User: The target is the DNA mismatch repair protein MutT from Chloroflexota: MVLRHTLCGAEVVLCYRQRENLWALPKGTPEPGESREETARREVTEESGLEVESGPSIGETRYSFVRNGYLYEKVVYFYLMSTTGGDTGLHDEEFDLVEWVPVDQAIEQLTFKNESRIVEKALPLAEERCPG

The starting minibinder is: RKTFKIKKEKRFEIKSYEDAIKIAKEYGLTYDGEEDFYAAFKDVFNNPDYLGPFLAFLAEDENGEEYWIYFARQKDENGKLILYFFIAEEEEVQ

Modelled complex:
Amino acid sequence: MVLRHTLCGAEVVLCYRQRENLWALPKGTPEPGESREETARREVTEESGLEVESGPSIGETRYSFVRNGYLYEKVVYFYLMSTTGGDTGLHDEEFDLVEWVPVDQAIEQLTFKNESRIVEKALPLAEERCPG
Amino acid sequence: RKTFKIKKEKRFEIKSYEDAIKIAKEYGLTYDGEEDFYAAFKDVFNNPDYLGPFLAFLAEDENGEEYWIYFARQKDENGKLILYFFIAEEEEVQ
Repeated sequence: MVLRHTLCGAEVVLCYRQRENLWALPKGTPEPGESREETARREVTEESGLEVESGPSIGETRYSFVRNGYLYEKVVYFYLMSTTGGDTGLHDEEFDLVEWVPVDQAIEQLTFKNESRIVEKALPLAEERCPG
Repeated sequence: RKTFKIKKEKRFEIKSYEDAIKIAKEYGLTYDGEEDFYAAFKDVFNNPDYLGPFLAFLAEDENGEEYWIYFARQKDENGKLILYFFIAEEEEVQ
């Protein structure tokens, strides 16, 4: 999860798929030999177009899916990140739009509330990094 | 990542979210994440060509027995995609 502080408050990066009308946090699947943090950083950079620096762990979400008569579970680990460069206009083709969204709006705008809870868990961490 | 084989599933044709809620209630099922369950319904409902993977939710009956519930589209014998609500049991695959 990428967060920045503005004069009007904190903003986070959200990704949008128009076909599904889906707003989501940038996330993805580990590759062989990747740590949880390496996966999170790589997927964020690929999906958002931003260069990022990782901060503390925020938490995890669990997703269970059915396909071809099998159920599988995926765990996604989220880290609080800040941008060091790049541009959300450089996002990959997976998403139709990637934009900065005020945190209060993002919590309501995210399609799945398990991801909204990740944003909520990040708020105390972000407030500690932006006194006053 | 964990993988389980679906065993013993029940399939119900539905036309609305309310149809699925009524069926879940008739089976005495309770589950967390009702808002995300509705969002998963909308995702499948609004995307008629999507054939998976389908987001699944853990539910319990009054006896504490666990079931997976989910929305999915499957083709019928005429090739028409039908929206179903599933109540399924799993078996862990080693």

Where does it sit?

Reply: Everything said here about structure and binding comes from computed predictions, not measurements. The binder pairs backbones with target strands around Ser64 to Val66 and Leu71 to Glu73, while its second helix covers target Phe112 and Lys113. Mutations are always in the binder, and three-letter names mean target residues unless marked otherwise. Each variant is built on and compared with the incumbent, the best design so far.

User: What does isoleucine 6 to serine do?

Reply: This loop isoleucine rests against Gly69 and Tyr70, with a backbone hydrogen bond to Gly69. Serine brings a large predicted loss and no reliable pose, probably because it offers too little nonpolar surface.

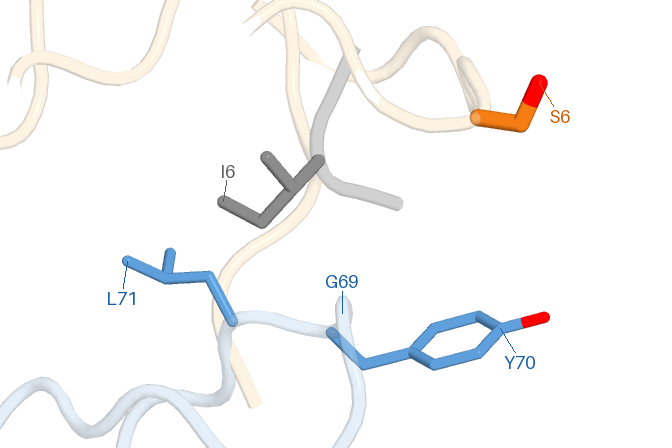
Isoleucine 6 to serine, overlaid on the incumbent's pose, with the old side chain gray, the new orange, and target Gly69, Tyr70 and Leu71 blue. These views use one predicted model apiece and draw its polar contacts as dashes; the description keeps to bonds found in a majority of the models.

User: And alanine 56 to valine?

Reply: The loop alanine lies against Ser64, bonded backbone to backbone. Valine scores far below the incumbent and leaves the binder's placement uncertain. Its branching may crowd the paired backbones.

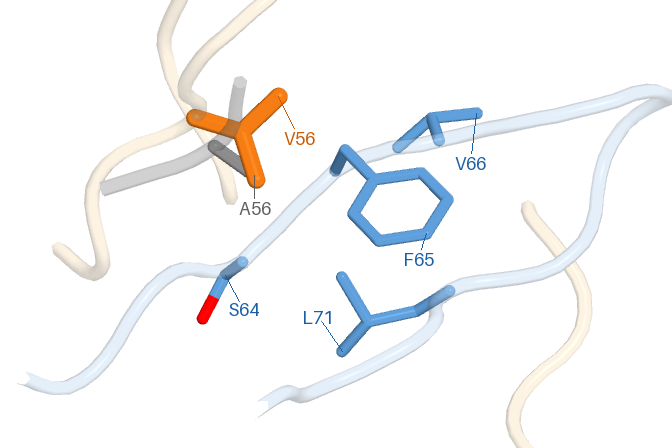
Alanine 56 to valine, near Ser64, Phe65 and Val66.

User: Phenylalanine 54 to isoleucine, with leucine 55 to glutamate?

Reply: In that same loop, the phenylalanine's backbone bonds to Val66, and the leucine contacts Tyr63, Phe65 and Phe112. The predicted loss is large, with no dependable pose. A charge among aromatic rings is a plausible cause, but neither mutation is isolated.

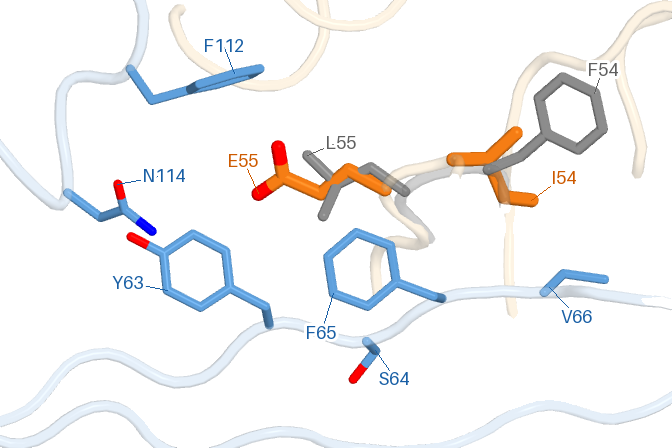
Phenylalanine 54 to isoleucine and leucine 55 to glutamate, overlaid on the incumbent's pose near Phe65 and Phe112.

User: Isoleucine 6 to histidine, with asparagine 47 to aspartate?

Reply: The isoleucine meets Gly69 and Tyr70, while the loop asparagine only grazes Glu20. This variant scores far below the incumbent and cannot be placed confidently. The earlier serine result casts suspicion on position 6, though either mutation could contribute.

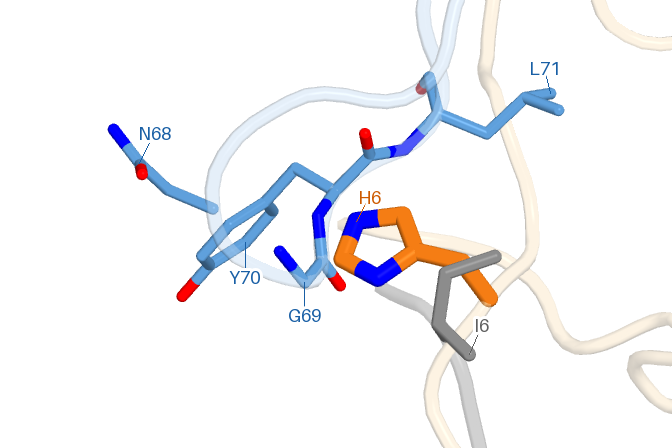
Isoleucine 6 to histidine, overlaid on the incumbent's pose near Gly69 and Tyr70.

User: Arginine 1 to glutamate, with lysine 2 to arginine?

Reply: The terminal arginine hardly reaches Glu73, whose backbone pairs with the first-strand lysine. The result is a predicted gain, and both mutations carry forward. Both positions now bond to Glu73's backbone, and binder Arg2 adds a salt bridge to it, though binder Leu55 leaves Tyr63. Better charge pairing may explain the joint effect.

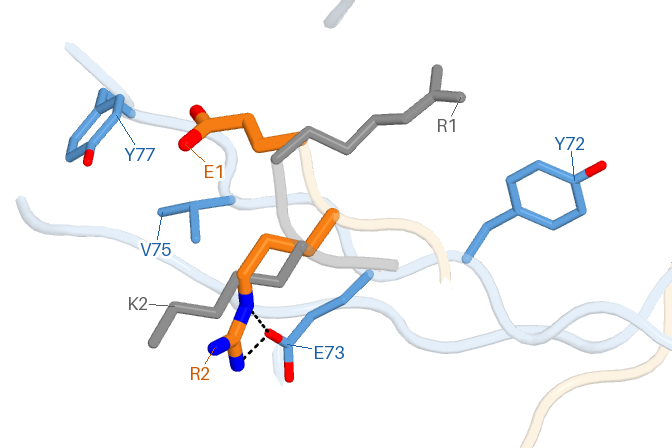
Arginine 1 to glutamate and lysine 2 to arginine, near Tyr72 and Glu73.

User: What about phenylalanine 54 to serine?

Reply: The phenylalanine holds Val66 through its backbone alone. Serine scores above the incumbent and is kept. It only brushes Ser64 and Phe65, but the interface shifts: binder Asp43 takes over from binder Asp36 at Phe112 and Lys113, and binder Asp49 meets Asn21. The benefit may therefore be indirect.

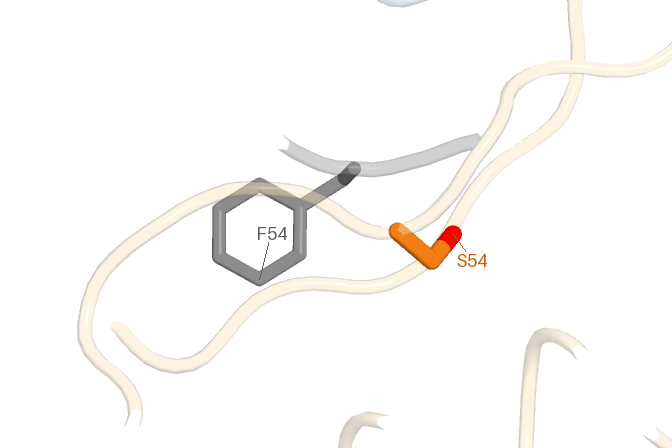
Phenylalanine 54 to serine, with the earlier binder overlaid on the variant's pose.

User: Glutamate 1 to isoleucine?

Reply: The glutamate now lies against Thr29 and Lys74. Replacing it causes a large predicted loss. Isoleucine keeps only Lys74, and binder Asp43 and Asp49 lose their recent contacts. An acid probably suits the neighboring lysine better.

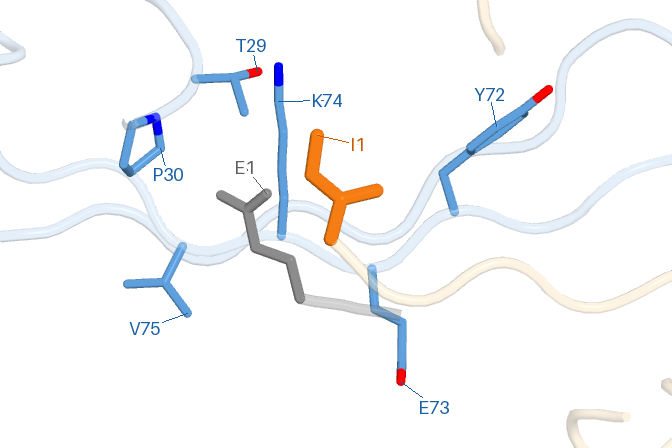
Glutamate 1 to isoleucine, near Thr29 and Lys74.

User: Aspartate 43 to glutamate, with alanine 56 to glycine?

Reply: The second-helix aspartate touches Phe112 and bonds to Lys113's backbone; the alanine pairs with Ser64. Together the mutations score far below the incumbent. Glutamate contacts Glu20 instead, while glycine keeps the backbone bond. Charge repulsion or a floppier loop could be responsible.

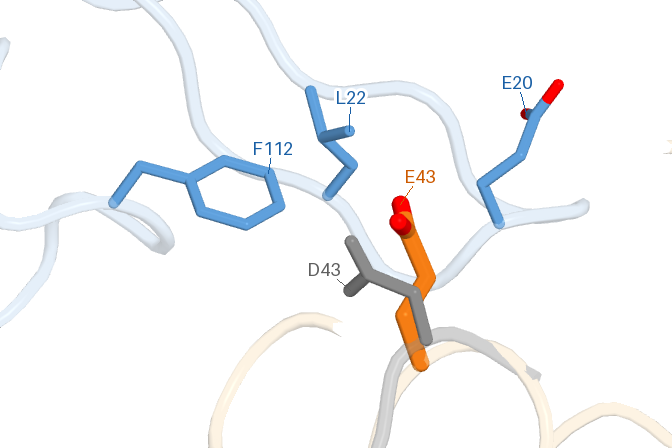
Aspartate 43 to glutamate, near Glu20 and Phe112, with the earlier binder overlaid on the variant's pose.

User: Aspartate 49 to asparagine?

Reply: This loop aspartate touches Asn21 and bonds to it through the backbone. The prediction is about level, so the incumbent stays. Asparagine preserves both contacts, suggesting that the charge matters little.

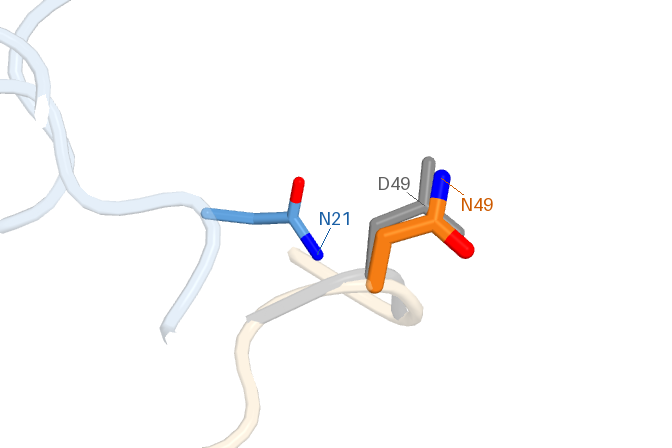
Aspartate 49 to asparagine, beside Asn21.

User: Arginine 2 to glutamate?

Reply: The arginine has a backbone bond and a salt bridge with Glu73. Reversing its charge gives a predicted loss. The backbone bond survives, but two acids now sit close together and probably repel.

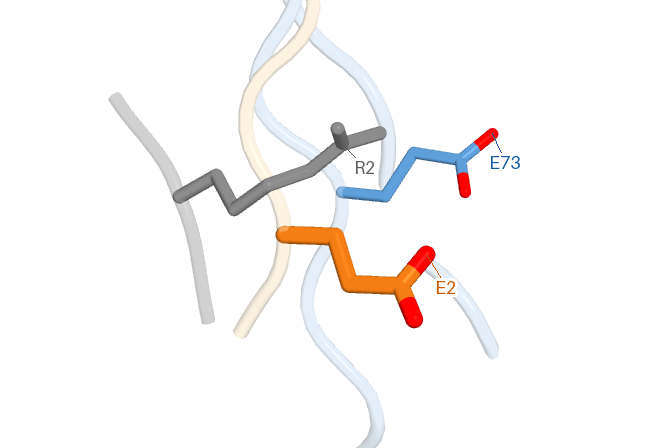
Arginine 2 to glutamate, beside Glu73.

User: Aspartate 43 to isoleucine?

Reply: The aspartate contacts Phe112 and Lys113's backbone. This variant scores above the incumbent and replaces it. Isoleucine lies against Glu20 and Phe112, binder Asp36 returns to Phe112, and binder Glu1 forms a salt bridge with Lys74, though some loop contacts around Asn21 disappear. A nonpolar side chain likely suits the ring without repelling Glu20.

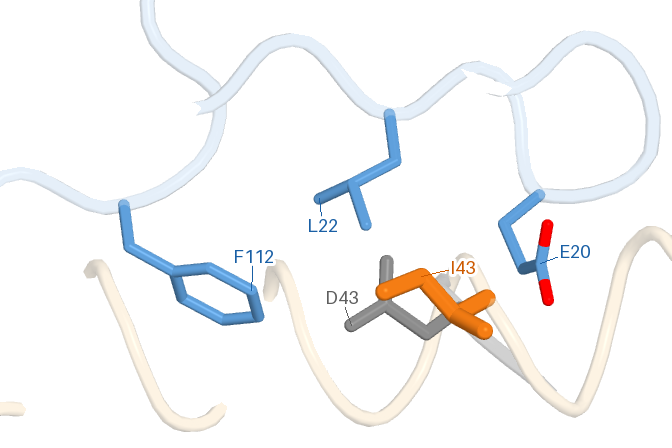
Aspartate 43 to isoleucine, near Glu20 and Phe112, with the earlier binder overlaid on the variant's pose.

User: Tryptophan 68 to asparagine?

Reply: From the fourth strand, the tryptophan covers Ser64 and Leu71. The variant roughly ties with the incumbent and is not adopted. Asparagine still reaches Leu71, so the large ring seems dispensable.

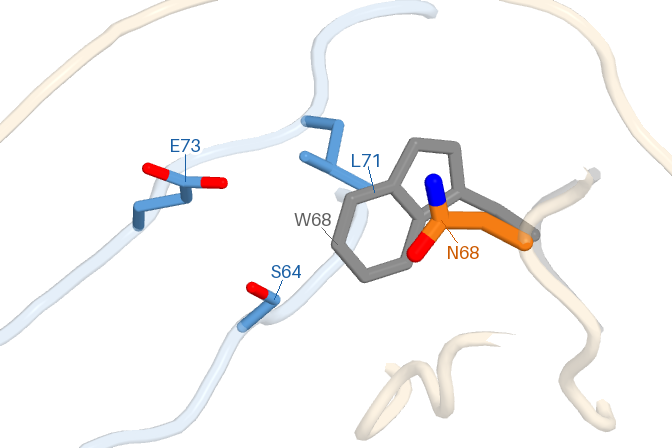
Tryptophan 68 to asparagine, near Ser64 and Leu71.

User: Phenylalanine 4 to tryptophan, with alanine 39 to lysine?

Reply: The first-strand phenylalanine pairs with Leu71 and touches it and Glu73; the second-helix alanine sits on Phe112. The combination is a predicted loss. Tryptophan keeps those contacts and lysine adds Thr111, but binder Glu35 leaves Lys113 and binder Asp36 loses its bond to Asn114. Lysine may displace the helix, although tryptophan could share the blame.

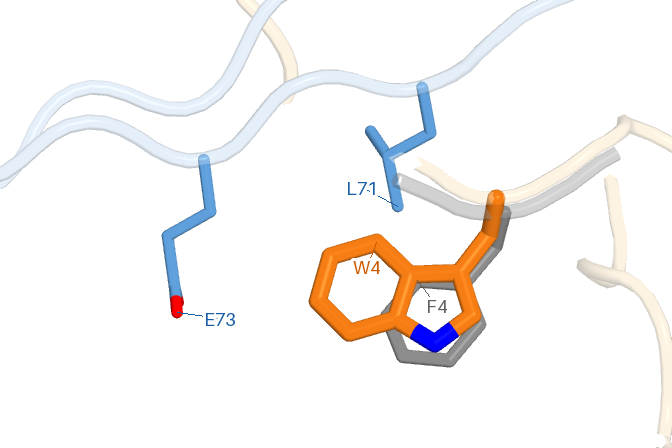
Phenylalanine 4 to tryptophan, near Leu71 and Glu73.

User: Isoleucine 6 to tryptophan, with alanine 56 to tyrosine?

Reply: The isoleucine now contacts Val66, Gly69 and Tyr70, and the alanine Ser64 and Phe65. The pair scores far below the incumbent. Both new rings reach Val66 and Leu71, while backbone bonds to Gly69 and Glu73 vanish. The added bulk may pry the strands apart.

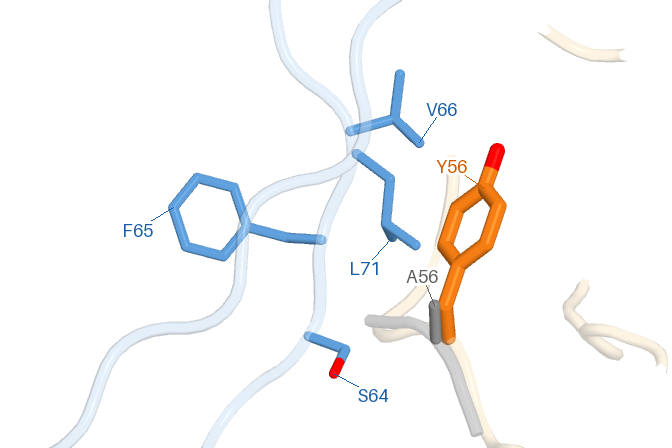
Alanine 56 to tyrosine, near Ser64, Val66 and Leu71.

User: Alanine 39 to glutamate, with asparagine 47 to alanine?

Reply: The alanine touches Phe112, and the asparagine now bonds to Arg19's backbone. A predicted loss follows. Glutamate adds contact with Thr111, but the Arg19 bond and the Lys74 salt bridge are gone. Either those missing links or crowding at position 39 could explain it.

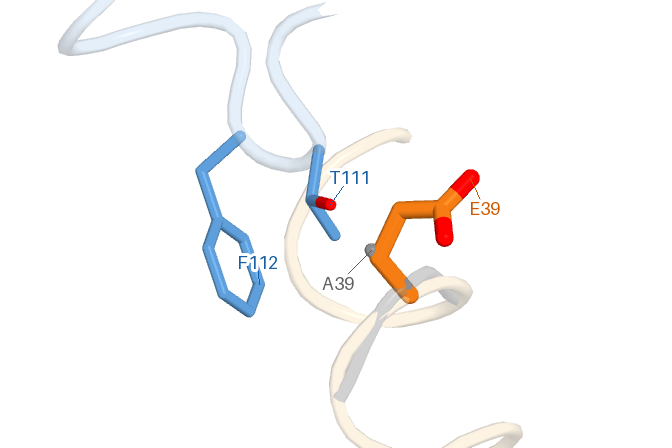
Alanine 39 to glutamate, near Thr111 and Phe112.

User: Threonine 3 to isoleucine?

Reply: This first-strand threonine rests on Tyr70 and Tyr72. The prediction is essentially unchanged, and threonine stays. Isoleucine meets the same rings, so either branched side chain appears adequate.

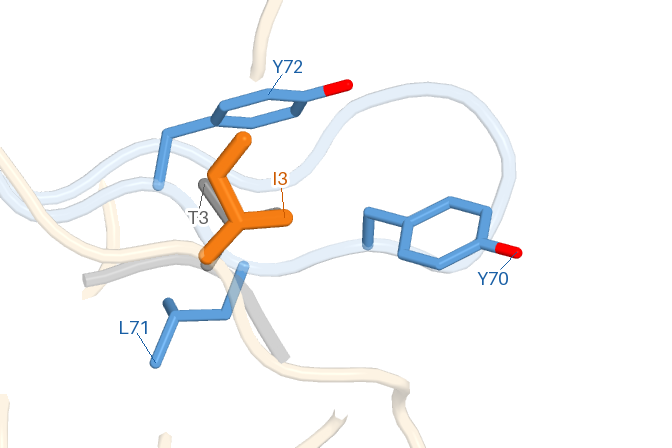
Threonine 3 to isoleucine, near Tyr70 and Tyr72.

User: Alanine 40 to aspartate, with alanine 56 to valine?

Reply: Position 40, in the second helix, skims Phe112, while 56 sits against Ser64 and Phe65. The predicted loss is large. Their own contacts persist and do not explain it, though others with Lys74, Lys113 and Arg67 disappear. Valine is the likelier cause, given its earlier result alone.

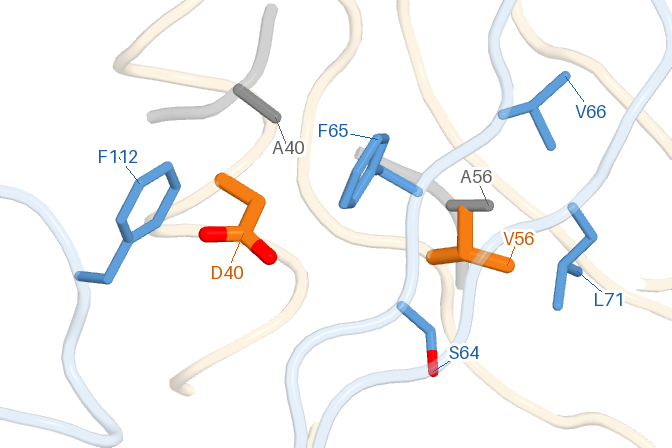
Alanine 40 to aspartate and alanine 56 to valine, near Phe112, Ser64 and Phe65.

User: Aspartate 36 to tryptophan?

Reply: This second-helix aspartate contacts Phe112 and Lys113 and bonds to the backbones of Lys113 and Asn114. Tryptophan scores far below it. The ring touches all three residues but makes neither hydrogen bond, suggesting that bulk cannot replace a well-placed acceptor.

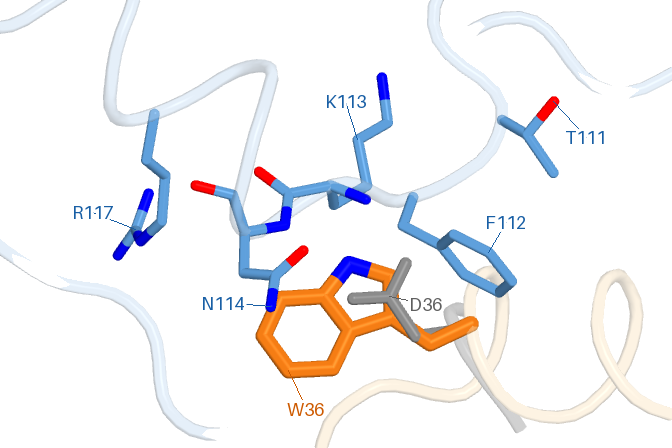
Aspartate 36 to tryptophan, near Phe112, Lys113 and Asn114.

User: Glutamate 1 to tryptophan, with threonine 3 to valine?

Reply: The glutamate forms a salt bridge with Lys74, and the threonine meets Tyr70 and Tyr72. This brings a large predicted loss. Valine keeps both tyrosines, while tryptophan touches Phe65, Tyr72 and Lys74 without a salt bridge. The earlier single mutations at these positions point toward the missing acid.

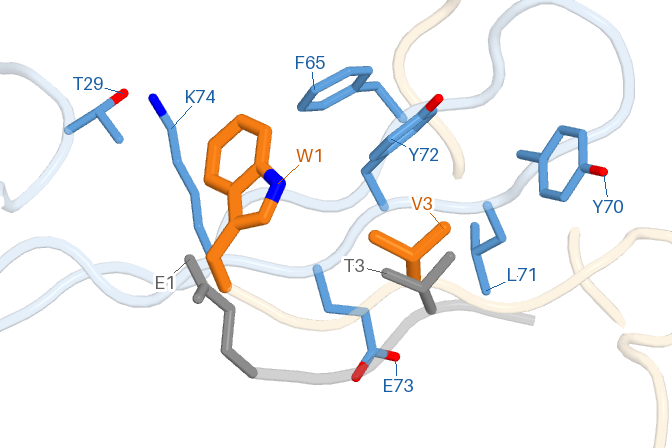
Glutamate 1 to tryptophan and threonine 3 to valine, near Tyr70, Tyr72 and Lys74.

User: Which design is best overall?

Reply: The variant that adds isoleucine at position 43: ERTFKIKKEKRFEIKSYEDAIKIAKEYGLTYDGEEDFYAAFKIVFNNPDYLGPSLAFLAEDENGEEYWIYFARQKDENGKLILYFFIAEEEEVQ

It carries arginine 1 to glutamate, lysine 2 to arginine, phenylalanine 54 to serine and aspartate 43 to isoleucine. It scores far above the start, with a confidently predicted interface.

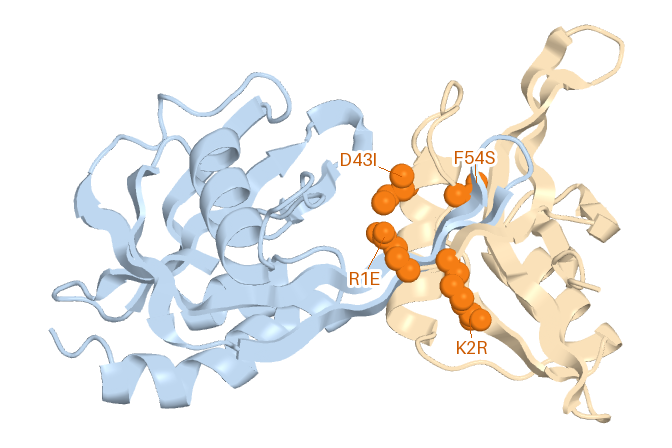
The final complex, with the target pale blue, the binder pale orange and the mutated side chains as orange spheres.

User: What does this target want from a binder?

Reply: The predictions favor backbone pairing from binder positions 2, 4 and 6 to Glu73, Leu71 and Gly69, and from 54 and 56 to Val66 and Ser64. Around that frame, they favor an acid at 1 for Lys74, arginine at 2 for Glu73, isoleucine at 6, serine at 54 and alanine at 56. At Phe112 they favor nonpolar isoleucine at 43, with aspartate at 36 bonding to the adjacent backbone. Alanine at 39 and leucine at 55 also seem suitable, though that evidence comes only from paired mutations.

Positions 3, 49 and 68 tolerate the replacements tried. The predictions argue against an acid at 2, a hydrophobic residue at 1, a small polar one at 6, and extra bulk at 36 or 56.